# Fitting an antibody Fv to a charged helix on a YCII-related domain protein

How do you grip a helix whose surface mixes arginine, lysine and glutamate with small hydrophobic patches? Covering a charge costs it water, while pairing with one can put a like charge next door. That is the problem posed by this YCII-related domain-containing protein from a Nitrososphaeria archaeon. None of these binders has been made or assayed, so all structures and binding effects are predictions.

Target: MGMEQHYYVVILEPVGDQSEAAKHRAEHLAYLEEQKRRGKLLLGGRFTDGSGGMYILLVSDRTEAEEIANKDPYCRLGFRAPKIKEWERTF

Starting Fv: VH: EVQLEESGPELVRPGTSVKISCKASGYTSDTLKIGWVKQRPGHGFEWIGDIYVQYGSATNNEKFRGKAILTADTSSSTAYMQLSSLTSEDSAVYFCARRNLIILGFDYWGQGTSVTVSS VL: DIVLTQAAFSNPVTLGASASISCRSSKSLVANNGVNNLYWYLQKPGQSPQLLIYQASNRASGAPDRFSGSGSGTDFTLRISRVEAEDVGVYYCAQNTERPDTFGGGTKLEIK

Structure prediction before any mutation:
């Protein structure tokens, strides 16, 4: 088991027309809820200006963060492109 | 602040169906998730399933597949549960409750709907 | 399914004394971030349940500060300091670590 975990900010940037993405929002939310039940997703939400959303992961390394982000239905189906940055929590 | 109002008590015959409602008010989130829970004396609480009201998307306990159907009406912020092929084992109090999406627990509960199945 | 086990009754307590209610899980409830997805609900006579404790140890909004939760993994305790008459009811633990959500059988708090 890994003893050290790291924070990753995942920004989901829209790719192309988002009208089809709306049909998959329930699947996206269910995926994120599962990651939250497992303690790998800490916070998630949408930007109020409609420019996409983000979530914060707590996982072992960047590879795991990428796997989680790429399995997100929004990313797997090509509606969002994940931008992933490791983040050091100060507060 | 959040309130959940369930429909009134039901006295029904075996083999029939019943549909109960849960109307939400006083919430501020654009996403509302309502769970349904069955309570019988001596059997405690059983989780039936959850539904995202805005999307009509439900997750059901497999134990209740074929028994309970969860639906929703987004415009009225109302969740519904239909119980089919009623038997005496379906006599219970049925609660709806809001699943808080941050803590994942049920933080607001309806008053409960008593369903009595009698011949 | 994860089974949560509670004794059906607490020992009767006098007003102002402390009470403890235990919940044992058939499987660890600890998540990747160290949080235990274990919840305590109180159902007072004739009322709907109310959330008292979330994630094992955090008091819900409106829960009196005499309620506290502790434990990790498979063993959890709800403690009530200075029991009051309004604390009478049945206390349920619940988990949502794995589907389906499950509840303990409930522990009735009695005041003598």
């Amino acid at each position: 088991m890994g003893m050290e975990q790291h924070y990753y900010v995942v920004i989901l940037e829209p790719v192309g027309d988002q009208s089809e993405a709306a049909k998959h929002r329930a699947e996206h939310l269910a995926y994120l809820e599962e990651q939250k039940r497992r303690g790998k997703l800490l916070l998630g939400g949408r930007f109020t200006d409609g420019s996409g959303g983000m979530y914060i992961l707590l996982v072992s390394d960047r590879t795991e963060a990428e796997e989680i982000a790429n399995k997100d239905p929004y990313c797997r189906l090509g509606f969002r492109a994940p931008k992933i940055k490791e983040w050091e929590r100060t507060f | 602040e959040v309130q959940l109002e369930e429909s009134g008590p039901e006295l029904v015959r075996p083999g029939t169906s019943v549909k109960i409602s849960c109307k939400a008010s006083g919430y501020t989130s654009d996403t509302l998730k309502i769970g349904w829970v069955k309570q019988r004396p001596g059997h405690g609480f059983e989780w039936i399933g959850d539904i995202y009201v805005q999307y009509g998307s439900a997750t059901n306990n497999e134990k209740f597949r074929g028994k309970a159907i969860l639906t929703a009406d987004t415009s009225s912020s109302t969740a519904y549960m239909q119980l089919s092929s009623l038997t005496s084992e379906d006599s219970a109090v049925y609660f709806c409750a809001r699943r808080n999406l941050i803590i994942l627990g049920f933080d607001y509960w309806g008053q409960g709907t008593s369903v009595t199945v009698s011949s | 399914d994860i089974v949560l086990t509670q004794a059906a009754f607490s020992n009767p307590v006098t007003l102002g004394a402390s009470a403890s209610i235990s919940c044992r899980s058939s499987k660890s409830l600890v998540a990747n971030n160290g949080v235990n997805n274990l919840y305590w609900y109180l159902q007072k006579p004739g009322q709907s349940p109310q959330l008292l404790i979330y994630q094992a140890s955090n008091r819900a909004s409106g829960a009196p500060d005499r309620f506290s939760g502790s434990g990790s993994g498979t063993d959890f305790t709800l403690r009530i300091s200075r029991v009051e008459a309004e604390d009478v009811g049945v206390y349920y633990c619940a988990q949502n670590t794995e589907r389906p959500d499950t509840f303990g059988g409930g522990t009735k708090l009695e005041i003598k």

Numbering is sequential along each chain. Binder residues are marked HC (heavy chain) or LC (light chain), and unmarked residues belong to the target. Each variant is built on and compared with the baseline, the best design so far.

## HC L101I and HC L104I

In CDR-H3, HC Leu101 grazes Lys36, while HC Leu104 packs against Glu33, Lys36 and Arg37. The short version for making both isoleucine: likely no change in binding, so the baseline stays.

HC Ile104 keeps Lys36 and Arg37 but loses Glu33, and HC Ile101 remains peripheral. CDR-H1 gains contacts, including a salt bridge from HC Asp30 to Arg25. Similar hydrophobic bulk seems to do a similar job.

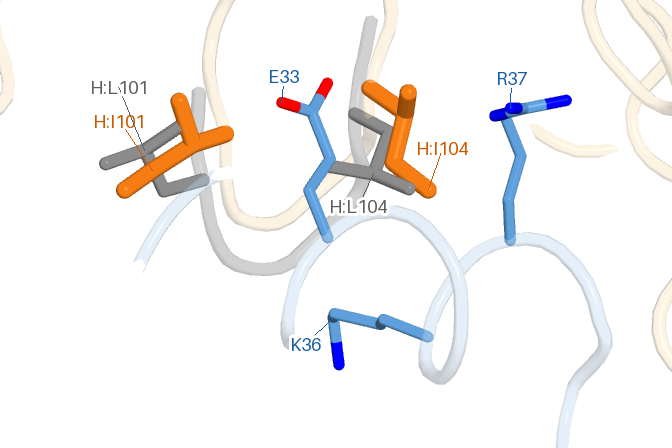
HC L104I and HC L101I near Glu33, Lys36 and Arg37, with old side chains gray, new ones orange and target residues blue. Here and below, any dashes link polar atoms that lie close in one sampled model; the text counts only contacts that most of the models share.

## HC Y52Q and HC L101E

HC Tyr52 in CDR-H2 rests on Leu29 and hydrogen-bonds to Glu33, and HC Leu101 only brushes Lys36. They become glutamine and glutamate, and the predicted outcome is a steep decline in binding.

The Fv has no reliable placement. Losing the ring over Leu29 could be responsible, as could adding an acid near Glu33.

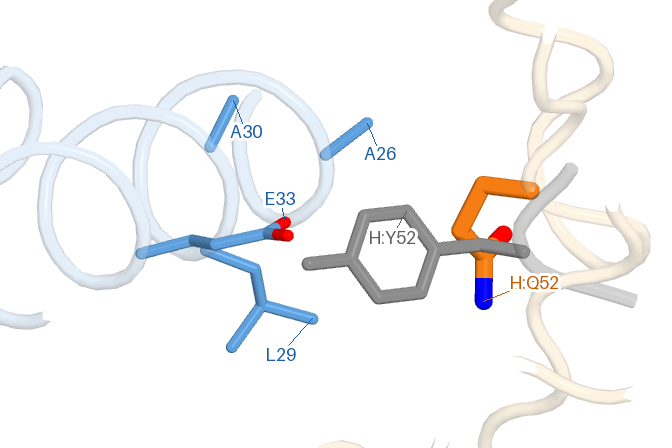
HC Y52Q with Ala26, Leu29, Ala30 and Glu33.

## HC L101F and HC L104E

This variant enlarges HC Leu101, at the edge of Lys36, and puts an acid in place of HC Leu104, which lies across Glu33, Lys36 and Arg37. The modelled effect on binding is strongly unfavorable.

No dependable complex emerges. Glutamate may be a poor cover for the hydrocarbon stems of those side chains, though this pair cannot clear the phenylalanine.

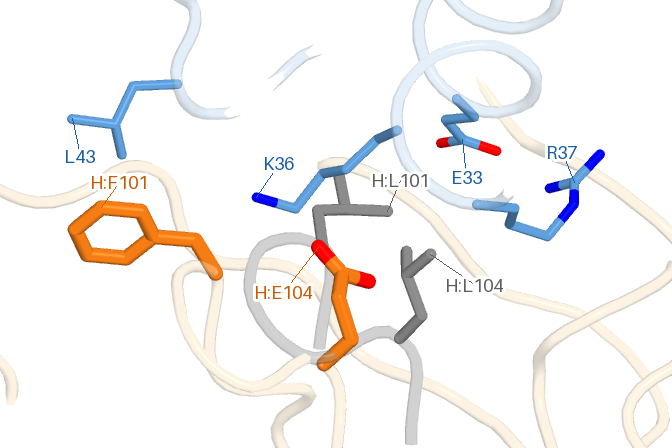
HC L104E and HC L101F with Glu33, Lys36, Arg37 and Leu43.

## LC R99K and LC D101W

In CDR-L3, LC Arg99 sits near the like-charged Arg37, and LC Asp101 forms a salt bridge with it. With lysine and tryptophan here, the variant is likely a far poorer binder than the baseline.

Its position on the target is uncertain. I suspect the loss of Arg37's acidic partner, since lysine conserves charge, but neither mutation is tried alone.

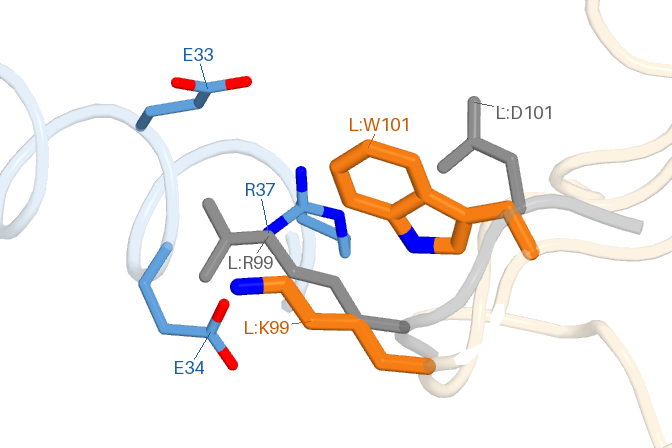
LC R99K and LC D101W with Glu33, Glu34 and Arg37.

## HC T31W

HC Thr31 in CDR-H1 makes only glancing contact with Arg25 and Leu29. The short version for tryptophan: likely much worse binding.

The model cannot settle on a binding mode. The indole may be too large for this spot, since light contact does not guarantee spare room.

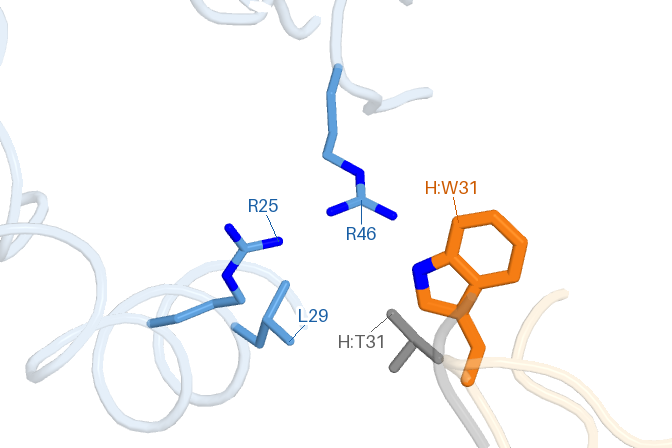
HC T31W with Arg25, Leu29 and Arg46.

## HC S57F and LC N96F

HC Ser57 in CDR-H2 just reaches Ala26, and LC Asn96 in CDR-L3 hydrogen-bonds to Arg37 through its own backbone. Both become phenylalanine. Predicted binding improves, and this becomes the baseline.

HC Phe57 packs on Ala26 and Ala30, LC Phe96 retains the backbone bond, and LC Asn33 gains a main-chain bond to Gly39. Alanines leave a flat helical surface that suits a ring, a plausible explanation, although the mutations share the credit.

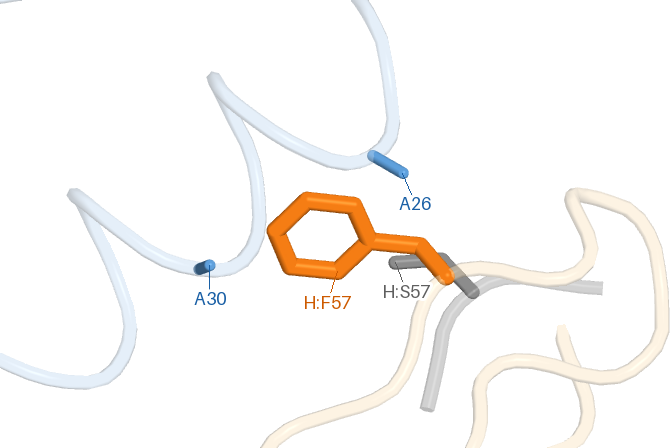
HC S57F with Ala26 and Ala30.

## HC L104D and LC R99H

HC Leu104 covers Glu33, Lys36 and Arg37, while LC Arg99, still near Arg37, now pairs with Glu33. The computed effect of aspartate and histidine here is unfavorable for binding.

HC Asp104 gains a salt bridge to Arg37 but sits near Glu33 and no longer packs on Lys36. LC His99 only skims Arg37, and the main-chain bond from LC Asn33 disappears. The new ion pair apparently cannot repay those costs.

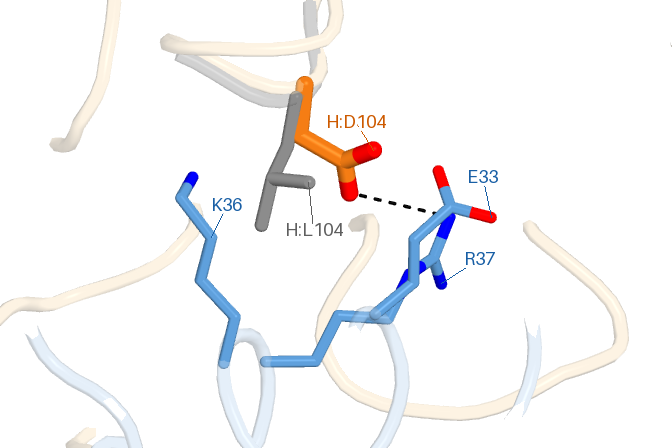
HC L104D with Glu33, Lys36 and Arg37.

## LC N33Q

LC Asn33 in CDR-L1 bonds main chain to main chain with Gly39 and packs against Gly39 and Leu42. Lengthened to glutamine, it likely gives a far weaker binder than the baseline.

No convincing pose is found. The amide chemistry is unchanged, so the extra methylene may disturb a close fit against the target's loop.

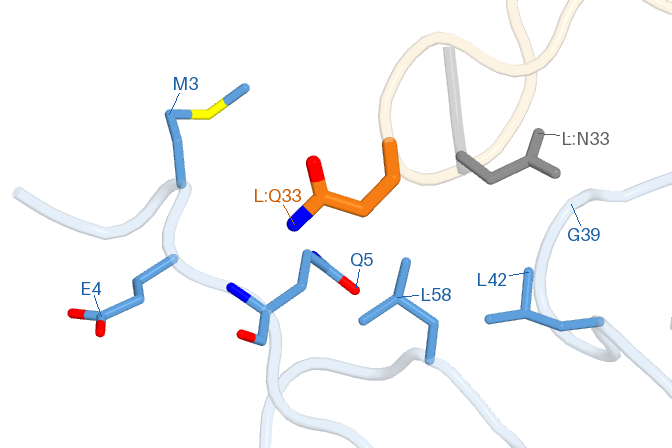
LC N33Q with Gln5, Gly39, Leu42 and Leu58.

## HC Y52F and LC N32S

HC Tyr52 touches Leu29 and bonds to Glu33. LC Asn32 in CDR-L1 hydrogen-bonds to Gln5 and the backbones of Arg38, Gly39 and Leu58, and packs on Gly39 and Lys40. The short version for phenylalanine and serine: likely better binding, and both are carried forward.

HC Phe52 keeps Leu29 without the Glu33 bond. LC Ser32 loses Leu58 but adds a bond to the Arg38 backbone, while LC Asn33 loses its main-chain bond. These contacts don't explain the gain, though they suggest the tyrosine hydroxyl is dispensable.

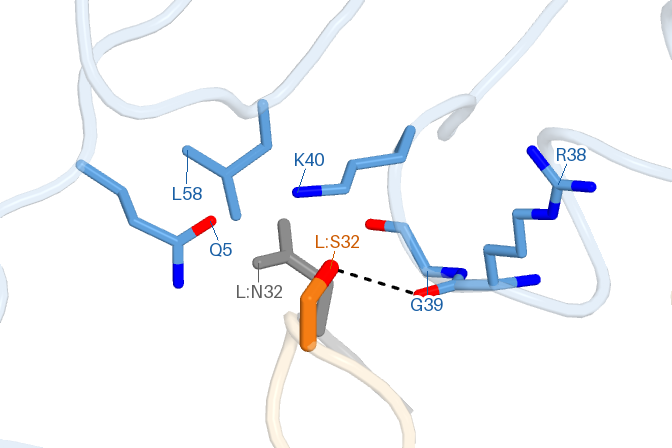
LC N32S with Gln5, Arg38, Gly39, Lys40 and Leu58.

## LC R99N

In this baseline, LC Arg99 pairs with Glu34 and remains close to Arg37. It is changed to asparagine, with no real change in predicted binding, and arginine stays.

LC Asn99 has no lasting target contact. Removing an attraction and a repulsion together may roughly cancel.

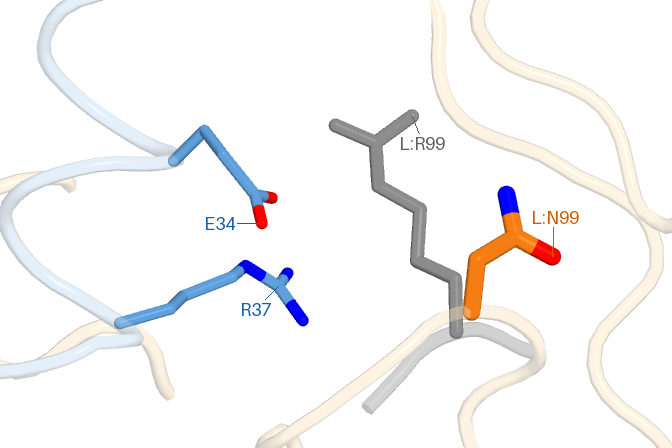
LC R99N with Glu34 and Arg37.

## HC R99W

HC Arg99 in CDR-H3 offers the target only a positive charge close to Arg37. The modelled effect of tryptophan is favorable for binding, giving a new baseline.

HC Trp99 hydrogen-bonds to Glu33 and packs on Glu33 and Arg37. HC Leu101 now packs on Glu33 and makes a backbone bond to Lys36, and HC Asp50 no longer crowds Glu33. In return, HC Lys33 nears Arg37 and LC Arg99 loses Glu34. The indole probably suits this spot because it covers side-chain stems and donates a hydrogen bond without a charge.

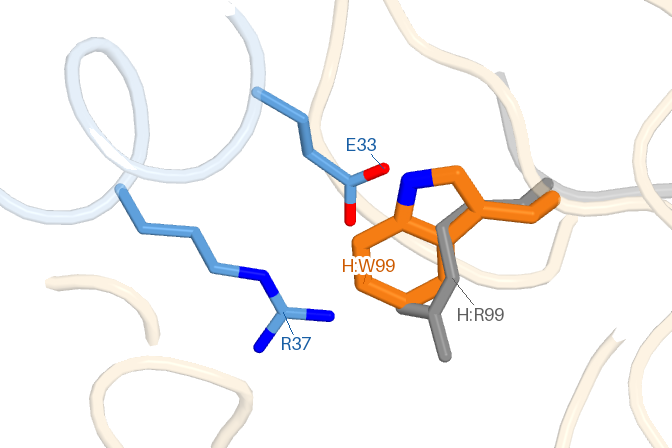
HC R99W with Glu33 and Arg37.

## HC Y55F and LC F96D

HC Tyr55 in CDR-H2 hydrogen-bonds to Arg25 and packs on Arg25 and Ala26, while LC Phe96 holds Arg37 through its backbone. With phenylalanine and aspartate, the variant is likely on par with the baseline and is not kept.

HC Phe55 preserves the packing but not the bond. LC Asp96 keeps the backbone bond and adds packing and a salt bridge with Arg37, but lies near Glu33. HC Trp99 also loses its packing, so gains and losses may balance.

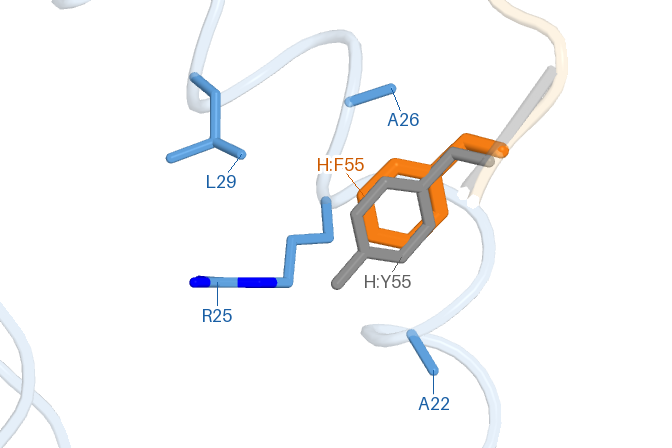
HC Y55F with Ala22, Arg25, Ala26 and Leu29.

## HC F52E

HC Phe52 now lies on Leu29 and Ala30. The short version for glutamate: likely much worse binding.

HC Glu52 makes no stable contact. Together with the glutamine variant, this suggests that the hydrophobic patch needs a ring over it, and nearby Glu33 may further discourage an acid.

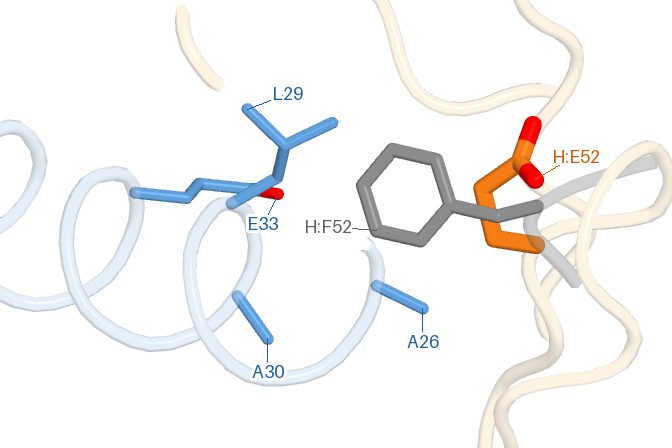
HC F52E with Ala26, Leu29, Ala30 and Glu33.

## HC L104E

HC Leu104, packed on Lys36 and Arg37, is changed to glutamate alone. Predicted binding declines sharply.

There is no trustworthy pose, so this mutation needs no partner to do damage. Despite the basic neighbors, the position seems to want nonpolar cover, which fits the isoleucine and aspartate variants too.

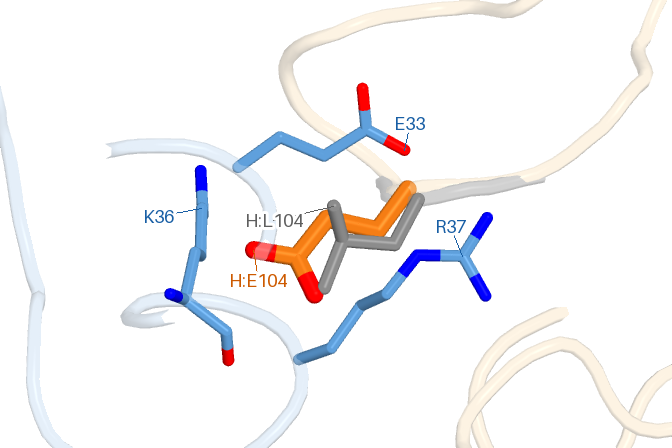
HC L104E laid onto the earlier design's pose, with Glu33, Lys36 and Arg37.

## HC L104V and LC R99Q

HC Leu104 packs on Lys36 and Arg37, and LC Arg99 now pairs with Glu33 and packs on the like-charged Arg37. The computed effect of valine and glutamine is strongly unfavorable for binding.

Both new residues keep their packing, but the salt bridge goes. HC Leu101 loses Glu33, and both it and HC Ile102 lose their backbone bonds to Lys36. The shorter valine may let CDR-H3 shift, though LC Arg99 could also matter more in this baseline than before.

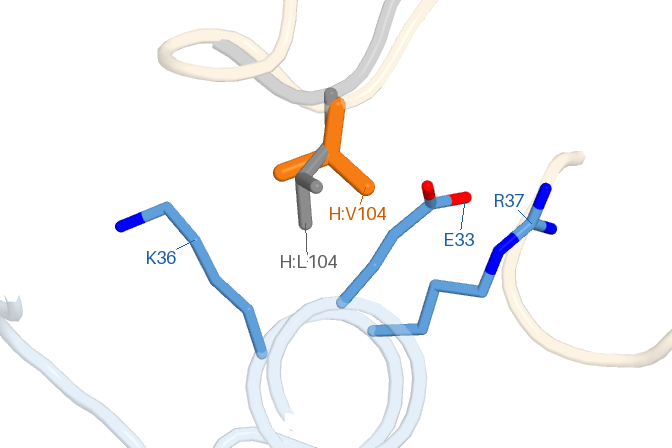
HC L104V with Glu33, Lys36 and Arg37.

## HC K33S and HC I102K

HC Lys33 in CDR-H1 forms a salt bridge with Glu33 and sits near Arg37, while HC Ile102 bonds to Lys36 through its backbone. Serine and lysine here likely make a far poorer binder than the baseline.

The complex cannot be modelled reliably. Removing a partner for Glu33 and adding a positive charge near Lys36 are both plausible causes.

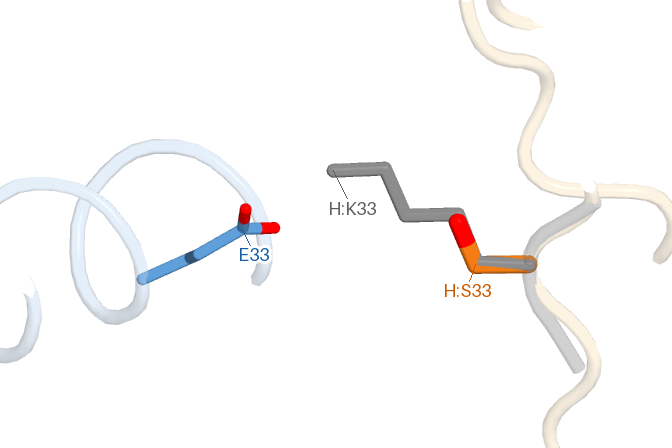
HC K33S laid onto the earlier design's pose, with Glu33.

## HC D30P

HC Asp30 in CDR-H1 forms salt bridges with Arg25 and Arg46. The short version for proline: likely worse binding.

HC Pro30 has no persistent target contact, and HC Leu101 loses its bond to Lys36. The missing charge is the simplest explanation, though proline may also reshape the loop.

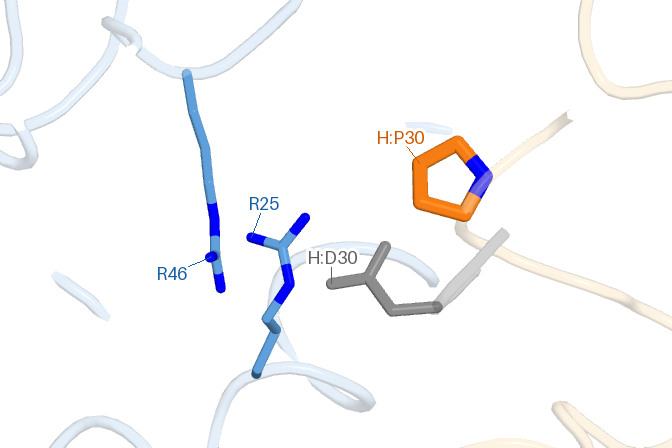
HC D30P with Arg25 and Arg46.

## What this target wants

The best design carries HC Y52F, S57F and R99W with LC N32S and N96F. It is predicted to bind far better than the starting Fv, with a confidently modelled interface.

Final Fv: VH: EVQLEESGPELVRPGTSVKISCKASGYTSDTLKIGWVKQRPGHGFEWIGDIFVQYGFATNNEKFRGKAILTADTSSSTAYMQLSSLTSEDSAVYFCARWNLIILGFDYWGQGTSVTVSS VL: DIVLTQAAFSNPVTLGASASISCRSSKSLVASNGVNNLYWYLQKPGQSPQLLIYQASNRASGAPDRFSGSGSGTDFTLRISRVEAEDVGVYYCAQFTERPDTFGGGTKLEIK

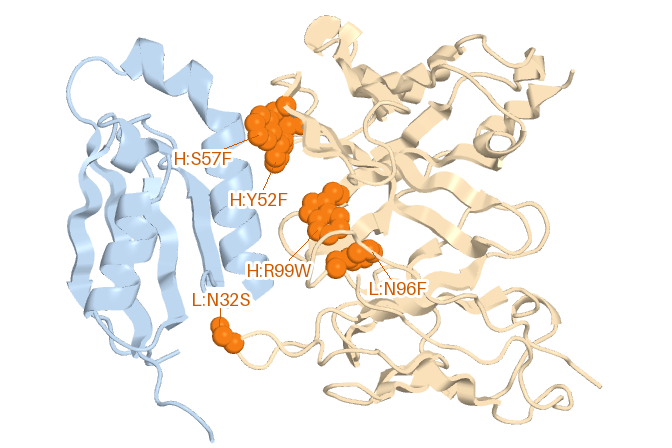
The whole final complex, with the target pale blue, the binder pale orange and side chains that differ from the start as orange spheres.

The predictions favor aromatic cover along the helix: HC Phe52 over Leu29 and Ala30, HC Phe57 over Ala26, Glu27 and Ala30, and a ring at HC 55 against Arg25. Around Glu33, Lys36 and Arg37, they favor tryptophan at HC 99 and a leucine-sized hydrophobe at HC 104.

They also favor keeping HC Asp30 by Arg25 and Arg46 and, on evidence from paired mutations only, HC Lys33 by Glu33 and LC Asp101 by Arg37. Compact LC Ser32 and LC Asn33 suit the stretch from Arg38 to Lys40, while LC 96, which binds through its backbone, looks more permissive.

By these predictions, avoid acids at HC 52 and HC 104, a bulky ring at HC 31, proline at HC 30 and a longer side chain at LC 33. With opposite charges this close together, an added salt bridge can bring a repulsion with it, so the models tend to reward covering the side-chain stems instead.